# Side-chain recognition between a minibinder and a phage gp6-like connector protein

The target is a phage gp6-like head-tail connector protein from Hyphomicrobiales. Its binding site is a mostly helical surface, rich in alanine and valine and bordered by acidic residues. The binder is a 77-residue minibinder.

Target sequence: MIVISLADMRAHLGLTDDFGADDDVLIVNKVAAATAHVEAAAGLSFDDFETVDAVPADLKEAIRMLAAHLYENREASIVGVSASAIPFGFDDLVRPHRAEWF

Starting binder sequence: SKKFKELAKELEKLIEENKELIKKSQSLKYAVYAYKIMKEEEGSPNAEKMLEEVLEQFKERLEREKKKDAEEKKHHN

This is the structural model for those sequences.
């Protein structure tokens, strides 16, 4: 399932329909990476939710935040996400939803 | 339109033909997810151009993963 649409992500980045259109494929790639990373960090699969509306808002915001970070740092040729590159406040959004082993 | 649907069919064929390699590669999994996002944009002004770019990215990533998989098999033997 698609959790964050291109239109949603463009709105988050403050892009108009005319501005940044050449970046749309780049944006989509960053959303894909961020979605997979949030799944891994939370220990869940978004396909386990019945609808997008069932996905907690914190997790949606975590995806937007990380994707925006990856997009804004694209010129530094940052590939992937390390713990030191994770945006401030990201863990606070994901932690309540983490699957605990114990 | 017709061109968007033809591009989508081509990409879906490549995904089906390479399912096992996709399972092993995060790069290809990301490209498949990017395609799913793009598919929801059918009808937008740039949808055909975007899908062409996504298809070319997938082909490039696929070629790299095929080379990597072939090199692993050579060293294993």

At the outset, binder helix 2 lies against target L6 and the stretch from V28 to T35, while helix 3 meets target D22, D24, V25 and N29. All structures and effects described here are computed from predicted interfaces, not measured. Each candidate makes one mutation in the parent sequence, the best design so far.

## R61H

Replacing R61 with histidine in binder helix 3 leaves predicted affinity essentially unchanged. Neither side chain keeps a steady hold on the target, so there appears to be little to gain or lose. The parent sequence retains arginine.

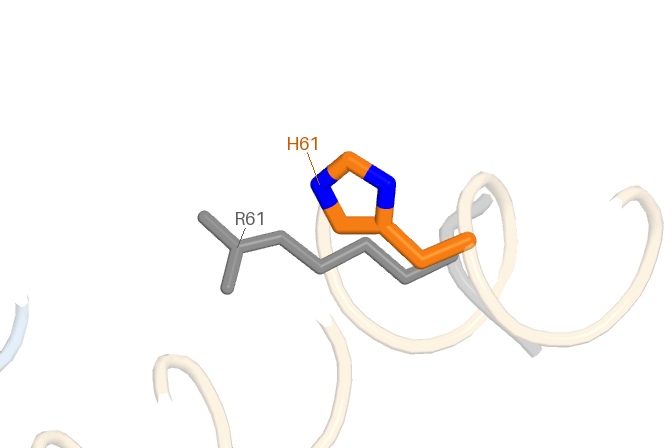
R61H, with the old binder overlaid on the new pose, the old side chain gray and the new one orange; target residues, blue in close-ups, are too distant to appear. Only one of the repeated predictions is pictured each time, with dashes for its possible hydrogen bonds; only those that persist from model to model count as bonds in the text.

## Y33T

The predicted effect of Y33T, in binder helix 2, is neutral. Tyrosine rests against target A32 and T35, whereas threonine reaches only A32. The aromatic ring seems to offer little net benefit here, but the candidate is no advance and is set aside.

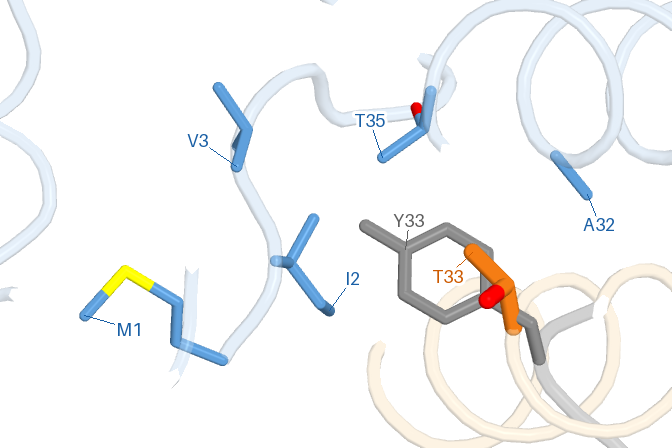
Binder Y33T beside target M1, I2, V3, A32 and T35.

## R61F

With R61F in binder helix 3, the modelled interface holds level. Unlike arginine, phenylalanine finds a partner in target V79, and binder M50 gains contact with target V28. However, binder E53 leaves target V25, and binder Q57 loses its hydrogen bond to target N29. These changes may cancel out, and R61 stays.

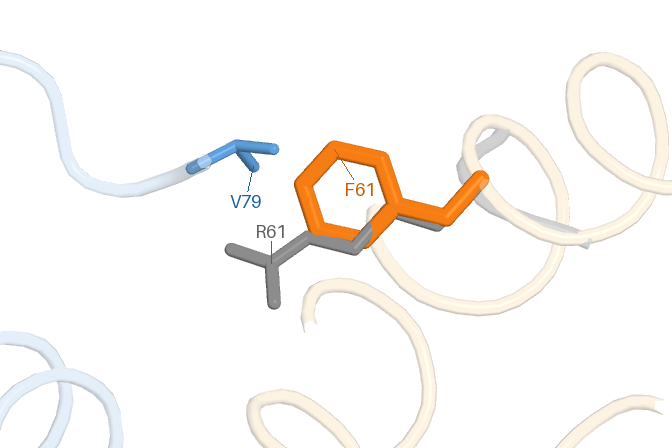
Binder R61F near target V79, with the old binder overlaid on the new pose.

## Q57H

Q57H, also in binder helix 3, is computed to be neutral. Glutamine hydrogen-bonds to target N29; histidine makes no lasting contact, and binder E53 also parts from target V25. Neither interaction therefore seems to contribute much. The parent sequence is unchanged.

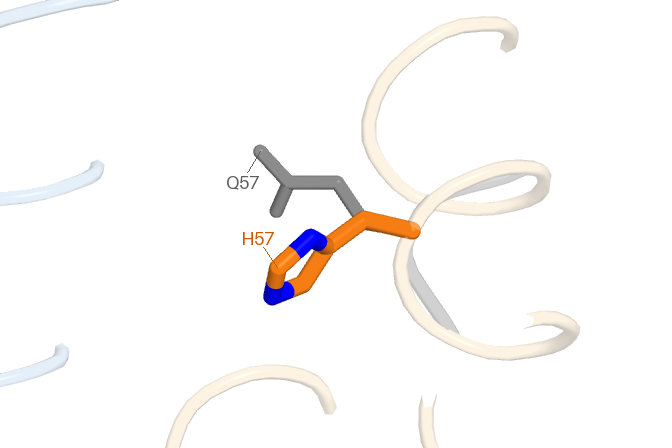
Binder Q57H, with the old binder overlaid on the new pose and no target residue near enough to draw.

## E41D

Predicted affinity falls when E41 in binder helix 2 becomes aspartate. Glutamate lies against target L6, but this candidate cannot be placed reliably, so its contacts are uncertain. Aspartate keeps the charge and is a methylene shorter, which suggests that reach matters. Glutamate is kept.

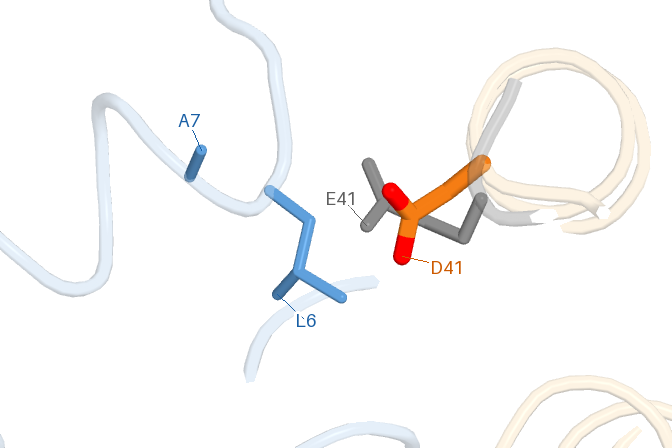
Binder E41D with target L6 and A7.

## E41L

E41L makes no appreciable difference to predicted affinity. Leucine touches target L6 just as glutamate does, although the contacts of binder E53 with target V25 and binder Q57 with target N29 lapse. The negative charge appears dispensable so long as the side chain reaches L6. The parent sequence keeps E41.

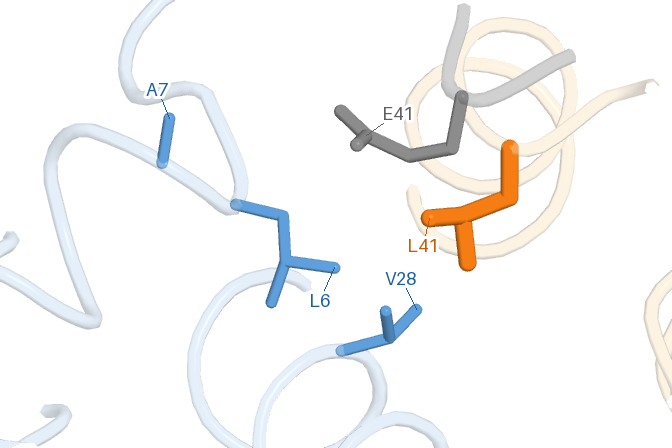
Binder E41L with target L6, A7 and V28.

## Y33I

The modelled interface improves with Y33I in binder helix 2. Where tyrosine meets target A32 and T35, isoleucine meets A32 and A36, alanines one helical turn apart. An aliphatic side chain plausibly covers their methyl groups well, whereas the smaller threonine does not engage A36. Y33I enters the parent sequence.

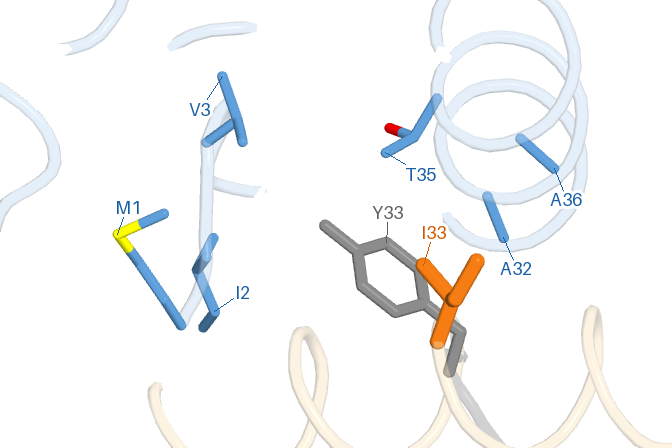
Binder Y33I beside target M1, I2, V3, A32, T35 and A36.

## M38V

M38V, further along binder helix 2, is computed to be favorable. Both residues sit against target V28, and the new contacts arise in helix 3: binder N46 hydrogen-bonds to target D24, and binder M50 reaches target L6. The compact valine may let the neighboring helix settle more snugly. It is carried forward with Y33I.

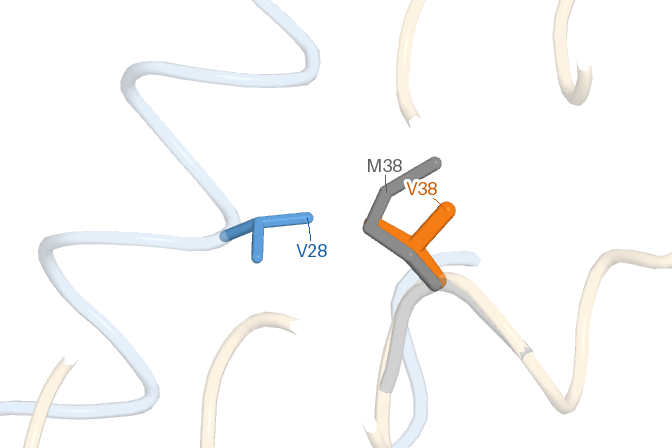
Binder M38V next to target V28.

## E41V

The predicted effect of E41V in binder helix 2 is negative. Valine fails to maintain glutamate's contact with target L6. Binder Y30 also shifts from target A36 toward N29 and A32, and binder N46 and Q57 lose their hydrogen bonds. Taken with aspartate and leucine, this suggests that length matters more here than hydrophobicity. E41 remains.

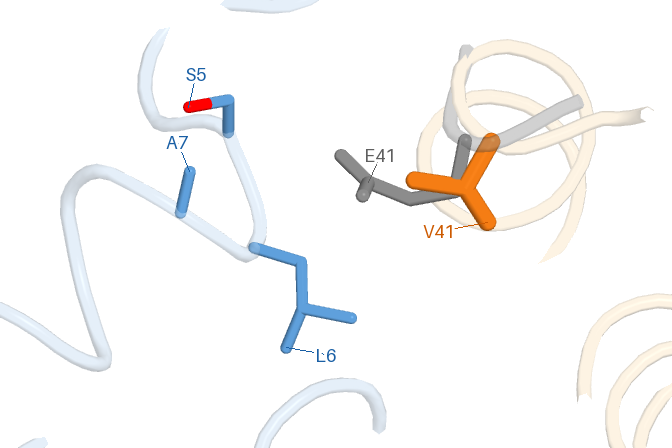
Binder E41V with target S5, L6 and A7.

## A34M

When A34 in binder helix 2 becomes methionine, the modelled interface deteriorates. Alanine only grazes target V28, N29 and A32; methionine presses against them, and binder Q57 loses its bond to target N29. That bond is lost without penalty in Q57H, so crowding is the likelier cause. The parent sequence keeps alanine.

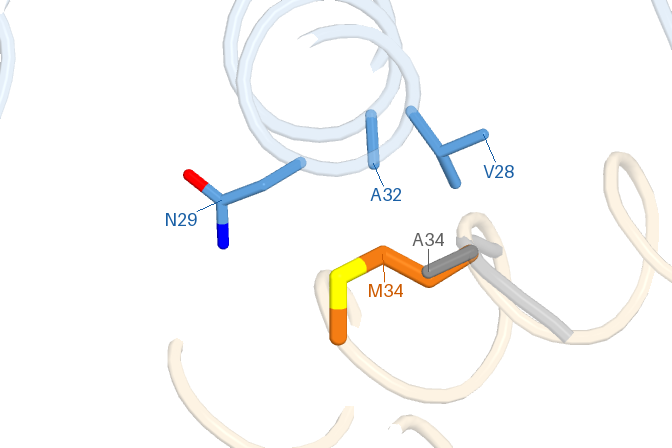
Binder A34M facing target V28, N29 and A32.

## M50V

Predicted affinity stays about level with M50V in binder helix 3. Valine preserves methionine's contacts with target D24 and V25 but gives up L6, while binder N46 comes to rest on target A21. The exchange appears roughly even, and the mutation is not adopted.

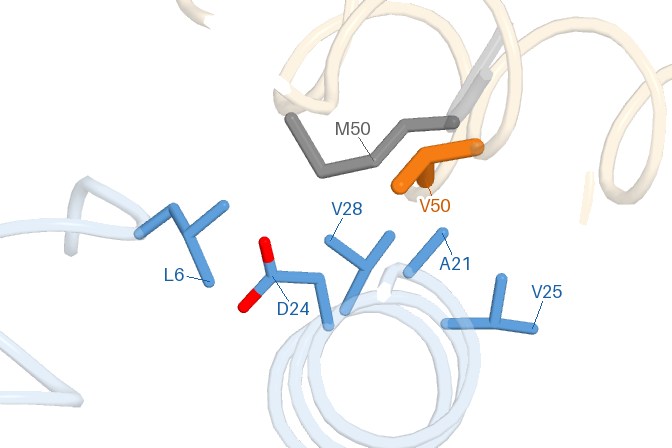
Binder M50V among target L6, A21, D24, V25 and V28.

## I37W

With I37W in binder helix 2, predicted affinity falls sharply. Isoleucine nestles among target L6, V28 and V31, whereas the tryptophan candidate has no dependable predicted arrangement on the target. The indole is probably too bulky for this hydrophobic recess, though no particular clash can be established. I37 is retained.

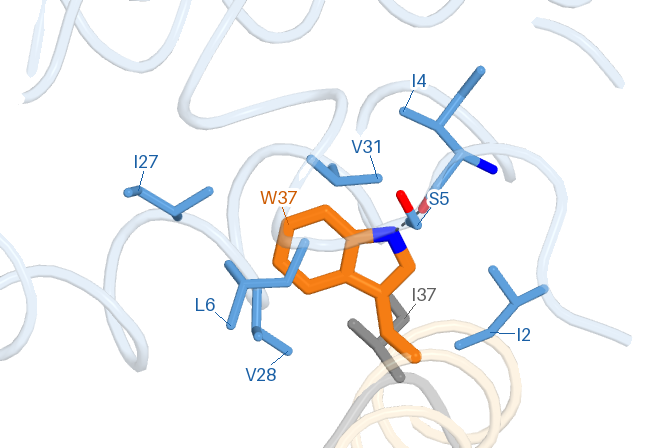
Binder I37W among target I2, I4, S5, L6, I27, V28 and V31.

## Y30S

Predicted affinity rises with Y30S in binder helix 2. Tyrosine lies over target A33 and A36; serine instead hydrogen-bonds to the backbone of A33. Binder Q26 gains a bond to the backbone of target A36, while binder N46 loses its bond to target D24. Removing the ring may allow the helices a closer approach. Y30S joins the parent sequence.

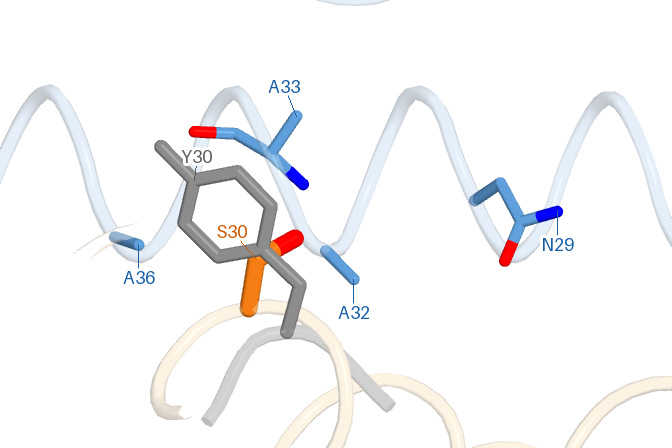
Binder Y30S opposite target N29, A32, A33 and A36.

## N46G

N46G, in binder helix 3, has a neutral predicted effect. In the current parent sequence, asparagine merely brushes target A21 and D24, and glycine makes no persistent contact. The position seems peripheral to recognition, and asparagine stays.

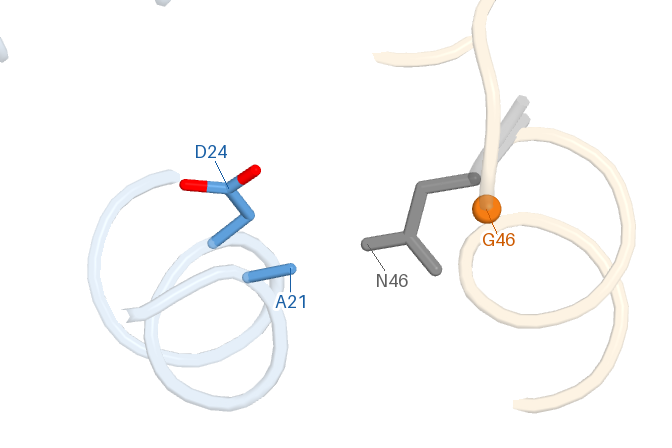
Binder N46G near target A21 and D24.

## S30V

The modelled interface is about as good with S30V as without it. Valine trades serine's backbone hydrogen bond for nonpolar contact with target A32 and A33. Because either residue serves, serine's advantage over tyrosine probably owes more to small size than to that particular bond. The parent sequence keeps S30.

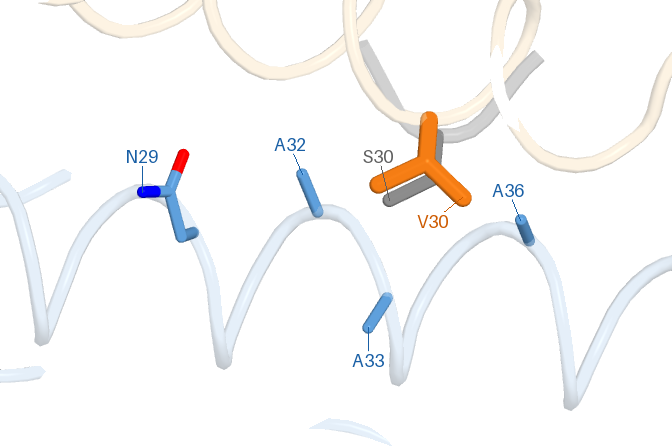
Binder S30V opposite target N29, A32, A33 and A36.

## I33K

I33K in binder helix 2 is computed to make little difference. Isoleucine now contacts target A32, T35 and A36, and lysine preserves this packing while adding a salt bridge to target E39. Its methylene chain can apparently stand in for isoleucine, while the cost of desolvating and ordering the charges may offset their attraction. I33 stays.

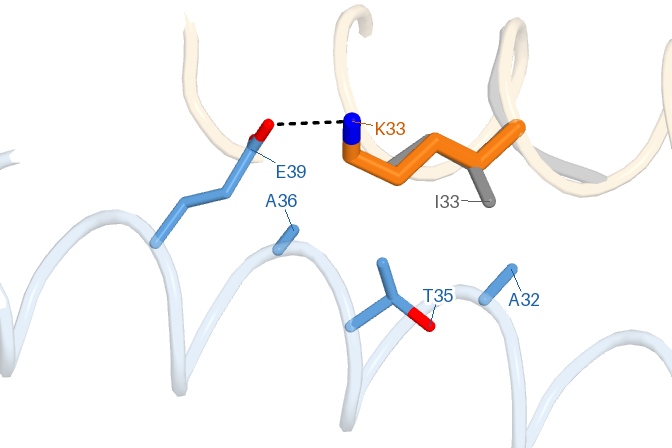
Binder I33K with target A32, T35, A36 and E39.

## I33D

The predicted effect of I33D is strongly negative. Of isoleucine's partners, aspartate keeps only target A32, and it brings a like charge close to target E39. Binder S30 loses its bond to the backbone of target A33, although binder N46 regains its bond to target D24. Repulsion and lost packing probably act together, and the candidate is dropped.

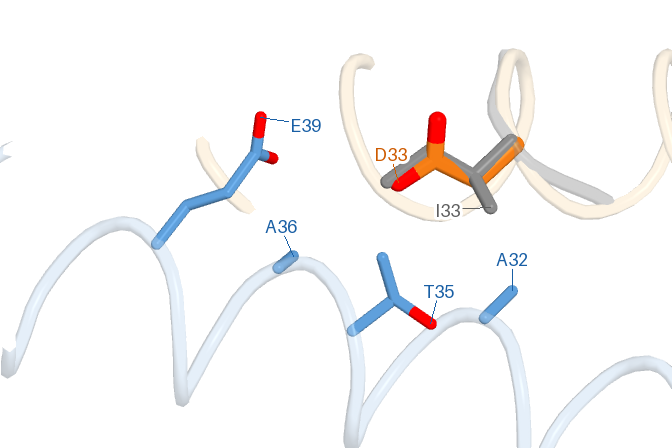
Binder I33D with target A32, T35, A36 and E39.

## Y30S, Y33I and M38V together

The best design overall carries Y30S, Y33I and M38V, and its predicted affinity is far above that of the starting binder.

Final binder sequence: SKKFKELAKELEKLIEENKELIKKSQSLKSAVIAYKIVKEEEGSPNAEKMLEEVLEQFKERLEREKKKDAEEKKHHN

Its interface is predicted with confidence. On binder helix 2, Q26 and S30 bond to the target backbone, I33 covers target A32, T35 and A36, and I37 sits among target I2, L6, V28, V31 and A32. Binder V38, E40 and E41 meet target V28, I2 and L6, respectively, and binder K36 forms a salt bridge with target D47. Binder helix 3 flanks this core through M50, E53 and Q57.

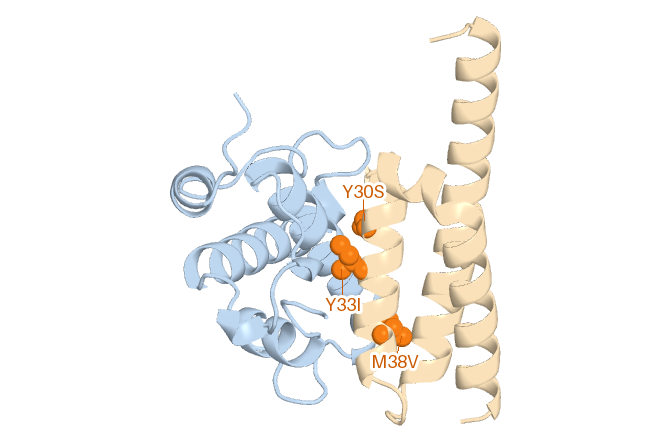
The final complex, with the target pale blue, the binder pale orange and the side chains that differ from the start as orange spheres.

## What this target asks of a binder

The predictions favor a close-fitting helix 2 with compact side chains opposite the target's alanine-rich face. Binder position 30 does best with a small residue, serine or valine, and position 34 prefers alanine to methionine. Position 33 favors enough aliphatic surface to span target A32 and A36, as isoleucine or lysine provides. Isoleucine suits the hydrophobic recess opposite position 37, and valine is preferred to methionine at 38. Position 41 calls for the reach of glutamate or leucine to meet target L6. On helix 3, binder positions 46, 50, 57 and 61 tolerate the mutations tried, without computed gain.

The predictions disfavor bulk at binder positions 30 and 34 and short side chains at 41. Above all, they argue against tryptophan at 37 and against aspartate at 33, where its charge lies beside target E39.